# Designing a nanobody against a DUF1491 family protein

The target is a DUF1491 family protein from Rhodobacterales, or possibly one domain of it. The site spans its N-terminus, several strands, and neighboring loops and helices, mixing hydrophobic and charged side chains.

Target sequence: MNVRITTEFWISAYRKRLQLLEIPAFVVKKGDDTAGSILIKLNRLDGNAELFHRTLNENFDREWTLFSAASETEIDNTITQQLKFDADLWVLEVEDKNGRHLLDDKSLNA

The binder is a 126-residue nanobody with three variable loops, CDR1 to CDR3. Residues are numbered sequentially along each chain, not by an antibody convention.

Starting binder: DVQLVESGGGLVQAGGSLRLSCAASGFTFRSYIMYWGRQAPGKGREWVSGIEKLFGTTAYASSVKGRFTISRDNAKNTLYLQMNNLKPEDTALYYCVKEKELVEFLLSREEALFYWGQGTQVTVSS

Predicted structure:
Amino acid sequence: MNVRITTEFWISAYRKRLQLLEIPAFVVKKGDDTAGSILIKLNRLDGNAELFHRTLNENFDREWTLFSAASETEIDNTITQQLKFDADLWVLEVEDKNGRHLLDDKSLNA
Amino acid sequence: DVQLVESGGGLVQAGGSLRLSCAASGFTFRSYIMYWGRQAPGKGREWVSGIEKLFGTTAYASSVKGRFTISRDNAKNTLYLQMNNLKPEDTALYYCVKEKELVEFLLSREEALFYWGQGTQVTVSS
């Protein structure tokens, strides 16, 4: 298993990468800086969205995984339900009609 | 301080079942991925199972998949491992595991180690 970095540092690095490609990203909910979980909402700007989270793979390493692809309303309802149970949760919204979420980069798995 | 106290181990015949518990304290339990690890005699430590805090997703080592079920109760700060159809090769000291601490910045720390409990012995005979 790899060394973890703080959530705040991960968020900062991710936002910087998106900024360099001019992909808009917004912190919808600030969570715990050290260990907060992260949900990434990719808004396709066509009424649909995708929700990403990290899961453990077969080697017990974390990787970004698509949780759901659905209407933006359905994705927002899912986020709202998770926020009721986890006050430490971060939620970021990334807006790109071409779907460039960048989460397929393994350096963001940490 | 972080404490992980395992219980529920014992001697059981092949094909039997055991349920392990881990009482956790000293940290915000719901905020962390939790794991079970084990160490068989004369072997290194290996991962057995893990459970995410979001959406309840789980991971299992191939050797236990379909026989073991990890679960958590965040209200009780307790991690569980249901072990069914036990085999002699499952004989090991079983550990509840949490990440020891997070690195605050990339330059800073080799200290992102795991806390391992003291373990509970599982022995599967014949």

All structures and binding outcomes here are computed from modelled interfaces, not measured. Each round makes replacements in the binder and compares the result with the template, the best design so far.

## Round 1: F29I+A112S

Problem: What follows from F29I in CDR1 together with A112S in CDR3?

Solution: The pair is computed to be favorable and enters the template. Neither position touches the target steadily, before or after. Elsewhere, binder Ser31 loses its hydrogen bond to target Asp88, and binder Tyr32 and Trp47 leave target Ala35 and Met1, respectively. These contacts do not explain the gain.

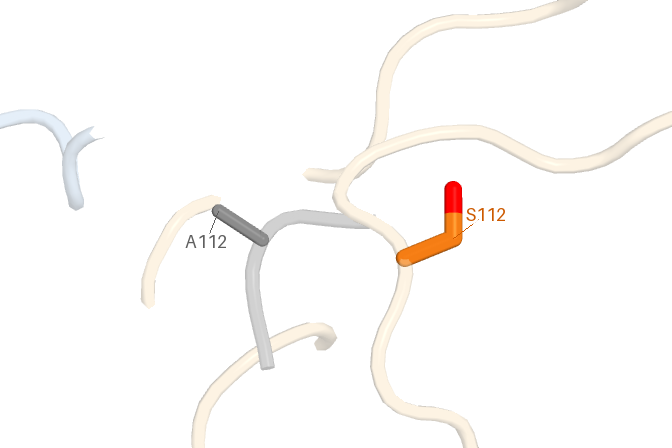
A112S, with the old binder overlaid on the new pose and no target residue near enough to draw; close-ups show old side chains gray, new ones orange and target residues blue. Only one of the repeated predictions is pictured each time, with dashes for its possible hydrogen bonds; only those that persist from model to model count as bonds in the text.

## Round 2: F55L

Problem: How does the design fare with F55L, an aliphatic side chain for an aromatic one in CDR2?

Solution: It is a poorer predicted binder, and the template stands. Binder Phe55 nestles among target Leu39, His53, Phe67, Thr78 and Gln82. Leucine no longer reaches Leu39 or Thr78, and binder Lys53 loses its hydrogen bond to target Ser37. The smaller side chain probably underfills this pocket.

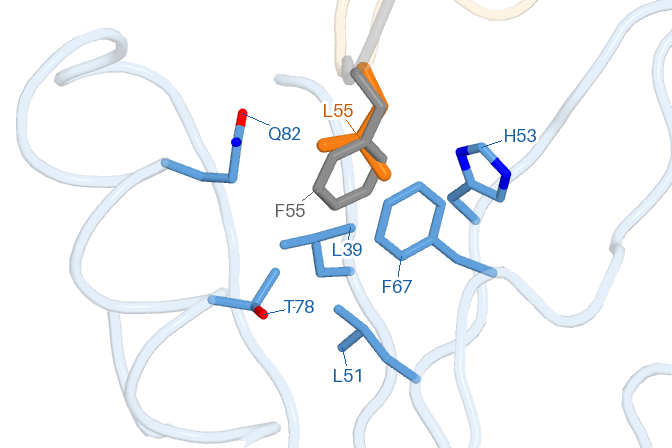
F55L among target Leu39, Leu51, His53, Phe67, Thr78 and Gln82.

## Round 3: R30W+F55W

Problem: What do tryptophans in CDR1 and CDR2, R30W+F55W, do?

Solution: The pair is computed to be strongly unfavorable and is dropped. Binder Arg30 rests against target Phe85, whereas Trp30 finds no steady partner. Trp55 keeps target Leu39, His53 and Phe67 but loses Thr78 and Gln82, while neighboring binder Leu54 comes off target Leu39 and Leu89. The larger ring may fit the pocket badly, though either replacement could contribute.

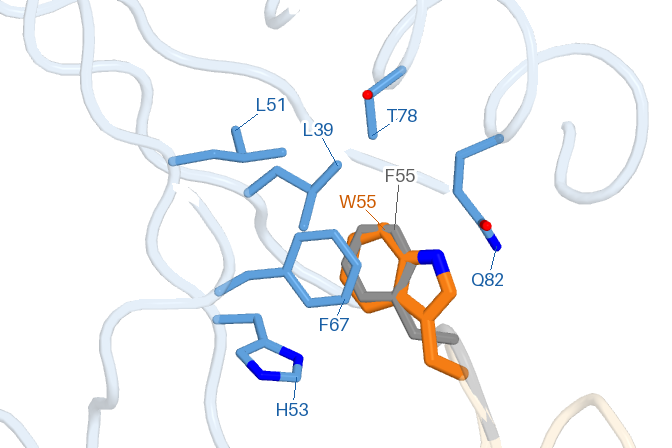
F55W among target Leu39, Leu51, His53, Phe67, Thr78 and Gln82.

## Round 4: Y35W+F105L

Problem: What is the effect of Y35W in CDR1 with F105L in CDR3?

Solution: A poorer predicted binder results, so neither is kept. Binder Trp35 retains the tyrosine's contacts with target Leu56 and Phe60 and adds Met1. Position 105 has no steady contact in either form. The contacts leave the decline unexplained: touching more of the target need not mean fitting it better.

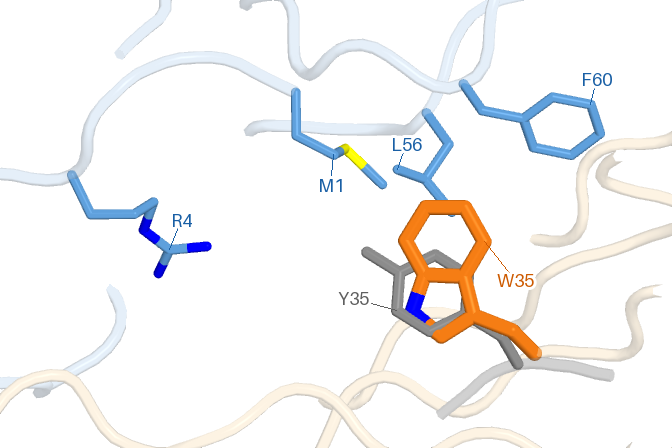
Y35W beside target Met1, Arg4, Leu56 and Phe60.

## Round 5: L54G+V103N

Problem: How does the interface respond to L54G in CDR2 and V103N in CDR3?

Solution: The combination is computed to be unfavorable and is discarded. Binder Leu54 lies against target Ser37, Leu39 and Leu89, contacts that glycine cannot maintain without a side chain. Position 103 trades target Thr34 for Arg4. The pose shifts, and binder Phe55 loses target Thr78. Lost hydrophobic packing is a plausible cause, but Asn103 may share responsibility.

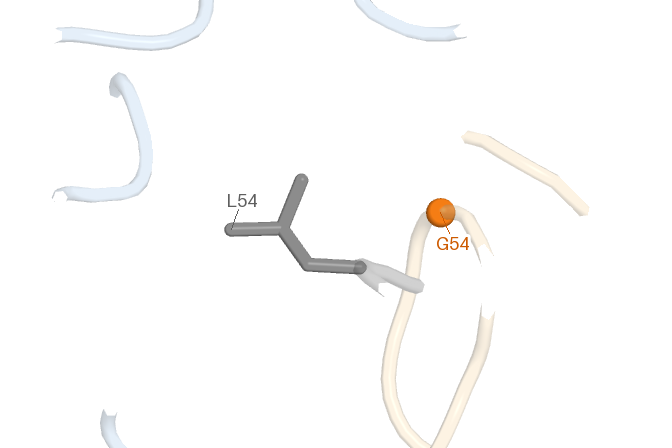
L54G, with the old binder overlaid on the new pose and no target residue near enough to draw.

## Round 6: Y35L

Problem: What happens with Y35L alone in CDR1?

Solution: Predicted binding is about the same, and the template keeps tyrosine. Binder Leu35 holds target Phe60 but gives up Leu56, while binder Lys100 gains a backbone hydrogen bond with target Arg4. An aromatic ring appears optional here, perhaps because leucine still covers Phe60.

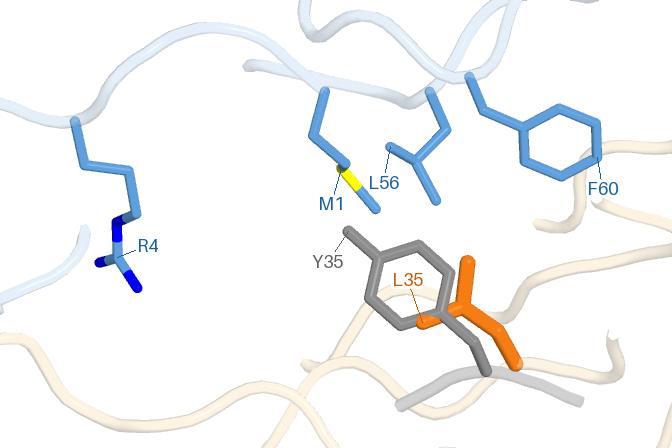
Y35L beside target Met1, Arg4, Leu56 and Phe60.

## Round 7: T57P+E99W

Problem: What comes of T57P in CDR2 plus E99W in CDR3?

Solution: This variant is a poorer predicted binder and is set aside. Binder Pro57 keeps the threonine's contact with target His53 and adds Thr55. Trp99 lies against target Arg4 but cannot form the glutamate's salt bridge. Binder Lys53 also approaches the like-charged target Arg62. Repulsion, tryptophan's bulk or proline's backbone constraint could each contribute.

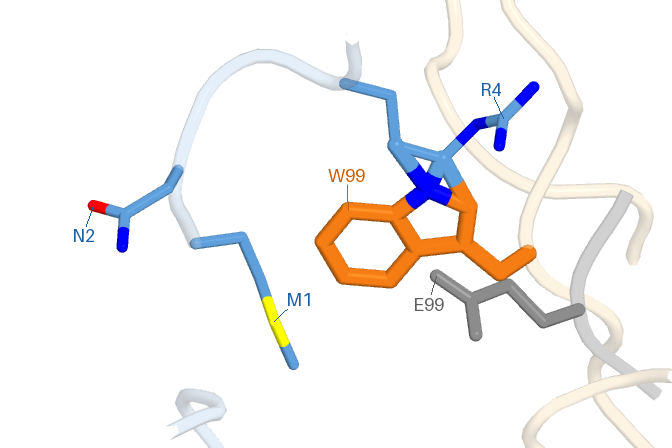
E99W near target Met1, Asn2 and Arg4.

## Round 8: F105L

Problem: What does F105L in CDR3 do by itself?

Solution: It is computed to be roughly neutral and is not adopted. Binder Phe105 has no steady contact, and leucine only grazes target Arg4. The salt bridge from binder Glu99 to Arg4 disappears, suggesting it is dispensable. The result also points to Y35W as the likelier liability in round 4.

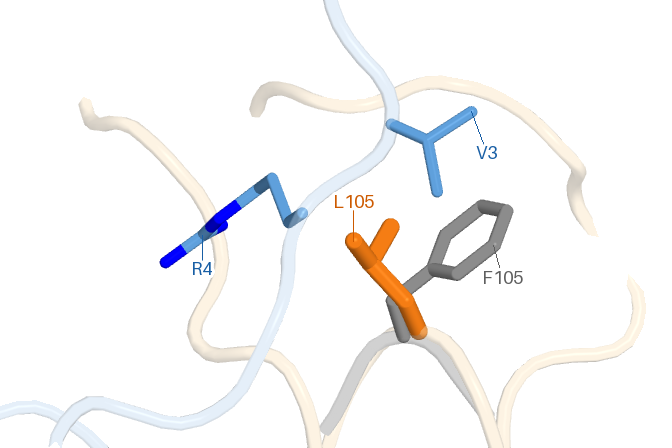
F105L near target Val3 and Arg4.

## Round 9: R30Y+F105I

Problem: How does R30Y in CDR1 combine with F105I in CDR3?

Solution: Predicted binding hardly moves, so the template stays. Binder Tyr30 only brushes target Phe85, where arginine packs, and Ile105 makes a glancing contact with target Met1. Binder Glu52 gains a salt bridge to target Arg62. Both positions seem tolerant in this template, although opposing effects could cancel.

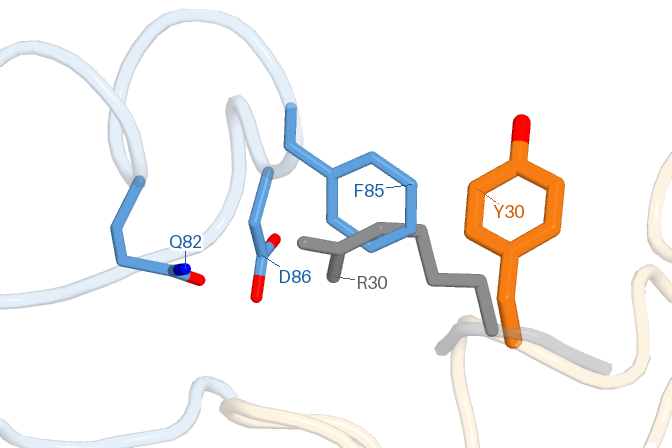
R30Y near target Gln82, Phe85 and Asp86.

## Round 10: L102P

Problem: What results from placing a proline in CDR3 with L102P?

Solution: The design is a far better predicted binder and becomes the template. Binder Leu102 packs against target Arg4 and Thr6, whereas proline just skims Arg4 and Ala35. Elsewhere, binder Glu52 pairs with target Arg62, binder Thr57 meets target Thr55, and binder Ala61 meets target Phe60; Glu99 loses its bridge to target Arg4.

Each of those new contacts also appears in variants with no predicted improvement, so they hardly explain the gain. Proline restricts the backbone and may favor a loop shape that suits the site.

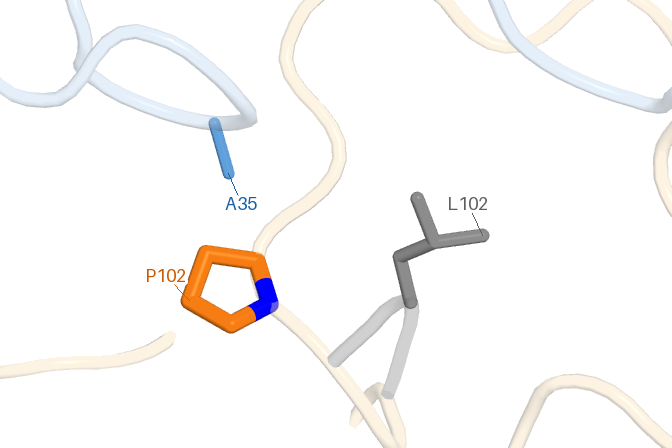
L102P near target Ala35, with the old binder overlaid on the new pose.

## Round 11: K53R+E110D

Problem: What do the charge-preserving replacements K53R in CDR2 and E110D in CDR3 do?

Solution: Together they are computed to be about neutral, and neither is retained. Binder Arg53 preserves the lysine's hydrogen bond to target Ser37 and adds one to the backbone of Ala35. Position 110 stays without a steady partner. Either basic side chain seems able to serve Ser37.

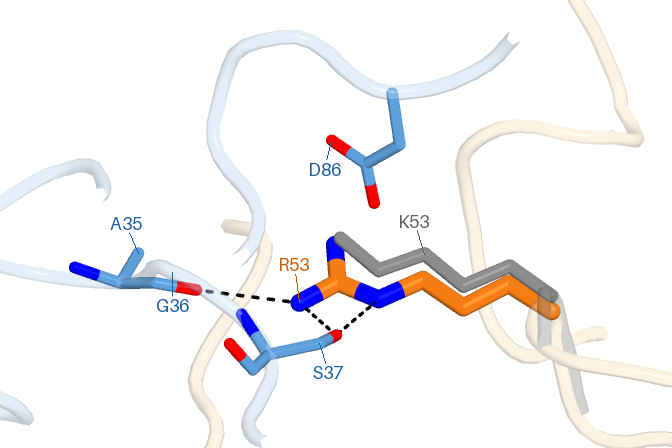
K53R beside target Ala35, Gly36, Ser37 and Asp86.

## Round 12: G50K+L54R

Problem: How does CDR2 fare with the positive charges of G50K+L54R?

Solution: The result is a far poorer predicted binder and is rejected. In the template, binder Gly50 lightly touches target Leu56 and Phe60, and Leu54 sits against target Ser37, Leu39 and Leu89. The variant cannot be placed reliably, so its contacts are unknown. Long, charged side chains plausibly suit neither hydrophobic patch, but their effects cannot be separated.

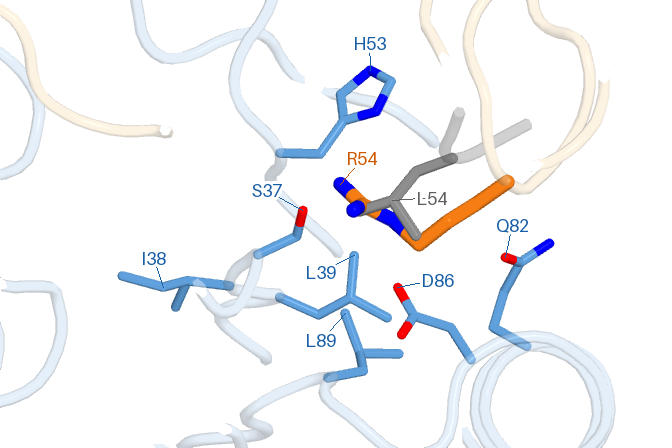
L54R with target Ser37, Ile38, Leu39, His53, Gln82, Asp86 and Leu89.

## Round 13: L54F+L106K

Problem: What follows from L54F in CDR2 with L106K in CDR3?

Solution: These replacements are computed to be unfavorable and are not carried forward. Binder Phe54 leaves the leucine's partners, target Ser37, Leu39 and Leu89, for Gln82, Phe85 and Asp86. Lys106, like Leu106, grazes target Val3, Arg4 and Ala110, but brings positive charge near Arg4. Leucine's shape may matter at 54, although every variant there carries a second replacement.

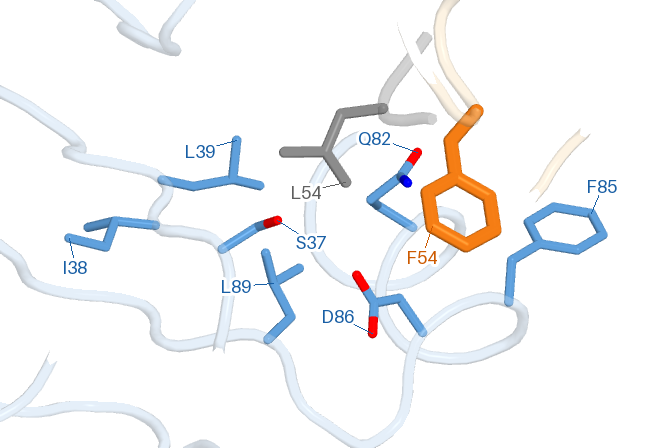
L54F with target Ser37, Ile38, Leu39, Gln82, Phe85, Asp86 and Leu89.

## Round 14: E52G+A59S

Problem: What is the effect of E52G+A59S, both in CDR2?

Solution: The variant is a poorer predicted binder, leaving the template unchanged. Binder Glu52 packs against target Thr55, hydrogen-bonds to the Leu56 backbone and pairs with Arg62; glycine does none of this. Ser59 keeps the alanine's contact with target Leu56. Binder Glu99 picks up a bridge to Arg62, but Glu104 loses its own. Disruption of this polar network is the likelier cause.

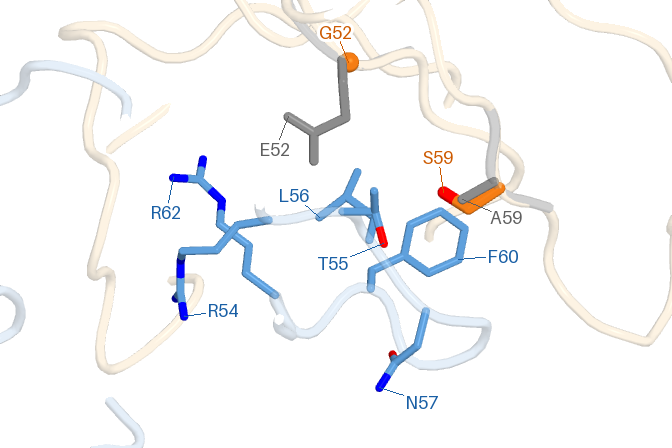
E52G+A59S beside target Arg54, Thr55, Leu56, Asn57, Phe60 and Arg62.

## Round 15: I33V+R109A

Problem: What happens on shortening side chains with I33V in CDR1 and R109A in CDR3?

Solution: The pair is computed to be unfavorable and is dropped. Binder Ile33 packs against target Arg62, while valine only brushes it and Leu56. Binder Arg109 hydrogen-bonds to the backbone of target Asn59 and Phe60, lies against Phe60 and forms a salt bridge with Asp61. Alanine merely grazes target Asn2, and binder Glu104 loses target Ser37. Removing the arginine probably costs more, though it is not tested alone.

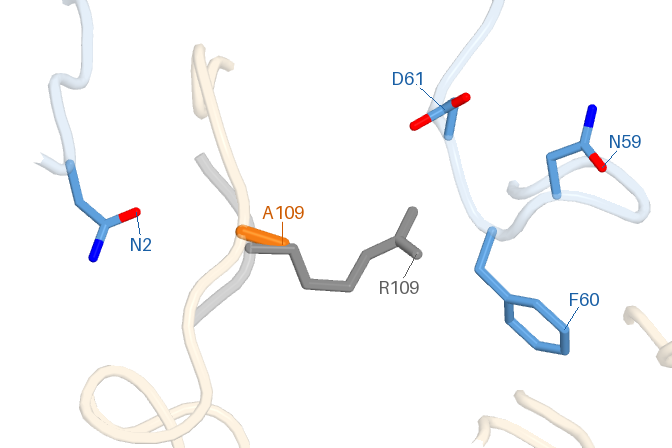
R109A with target Asn2, Asn59, Phe60 and Asp61.

## Round 16: E99L+V103A

Problem: How does the design respond to E99L+V103A in CDR3?

Solution: It is a better predicted binder, and both replacements join the template. Binder Glu99 has no steady partner by now, and leucine lightly touches target Arg4. Ala103 packs against Arg4 as valine does, and binder Leu106 now settles there too. Shedding an unpaired charge or making room for the loop could help; neither replacement can be credited alone.

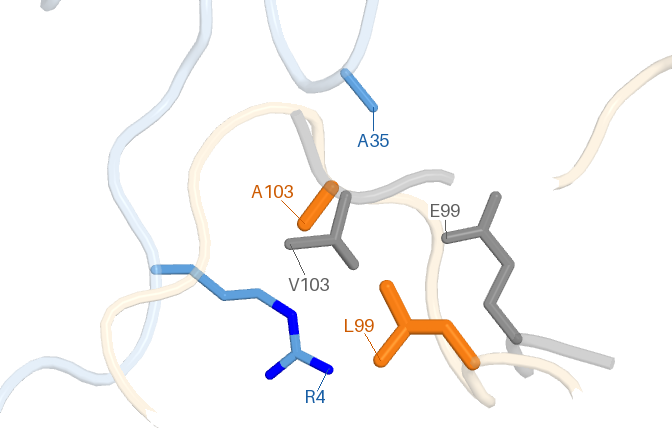
E99L+V103A near target Arg4 and Ala35.

## The final design

The overall best carries F29I+E99L+L102P+V103A+A112S. It is a far better predicted binder than the start, with a confidently modelled interface.

Final binder: DVQLVESGGGLVQAGGSLRLSCAASGFTIRSYIMYWGRQAPGKGREWVSGIEKLFGTTAYASSVKGRFTISRDNAKNTLYLQMNNLKPEDTALYYCVKLKEPAEFLLSREESLFYWGQGTQVTVSS

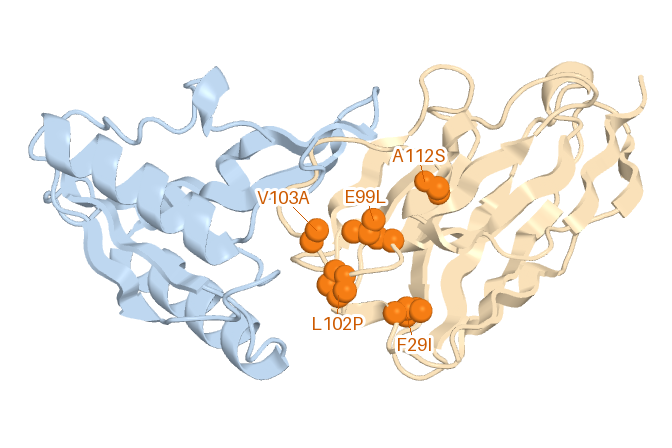
The whole final complex, with the target pale blue, the binder pale orange and side chains that differ from the start as orange spheres.

## What this target wants

In CDR2, the predictions favor Phe55 in the pocket around target Leu39, His53 and Phe67, with Leu54 against target Leu39 and Leu89. They also favor acidic Glu52 facing target Arg62, and accept lysine or arginine at 53 for target Ser37. In CDR1, tyrosine or leucine at 35 covers target Phe60.

In CDR3, Pro102 brings the clearest predicted gain, with Leu99 and Ala103 favored as a pair. In the final model, acidic binder Glu104 bridges target Arg54 and Arg62, and basic Arg109 pairs with target Asp61. Binder Phe105 and Leu107 form backbone hydrogen bonds with target Ile5 and Val3, respectively. Phe105 also packs among target Ile5, Trp10 and Ile38, so its earlier tolerance of replacement may no longer hold.

The predictions argue against shrinking Phe55 and, on the evidence of paired replacements, against tryptophan at 35 or 55, replacing Leu54, adding positive charges at 50 and 54, or stripping the side chains of Glu52 and Arg109. Overall, they favor snug hydrophobic packing, well-partnered charges and a proline-constrained CDR3.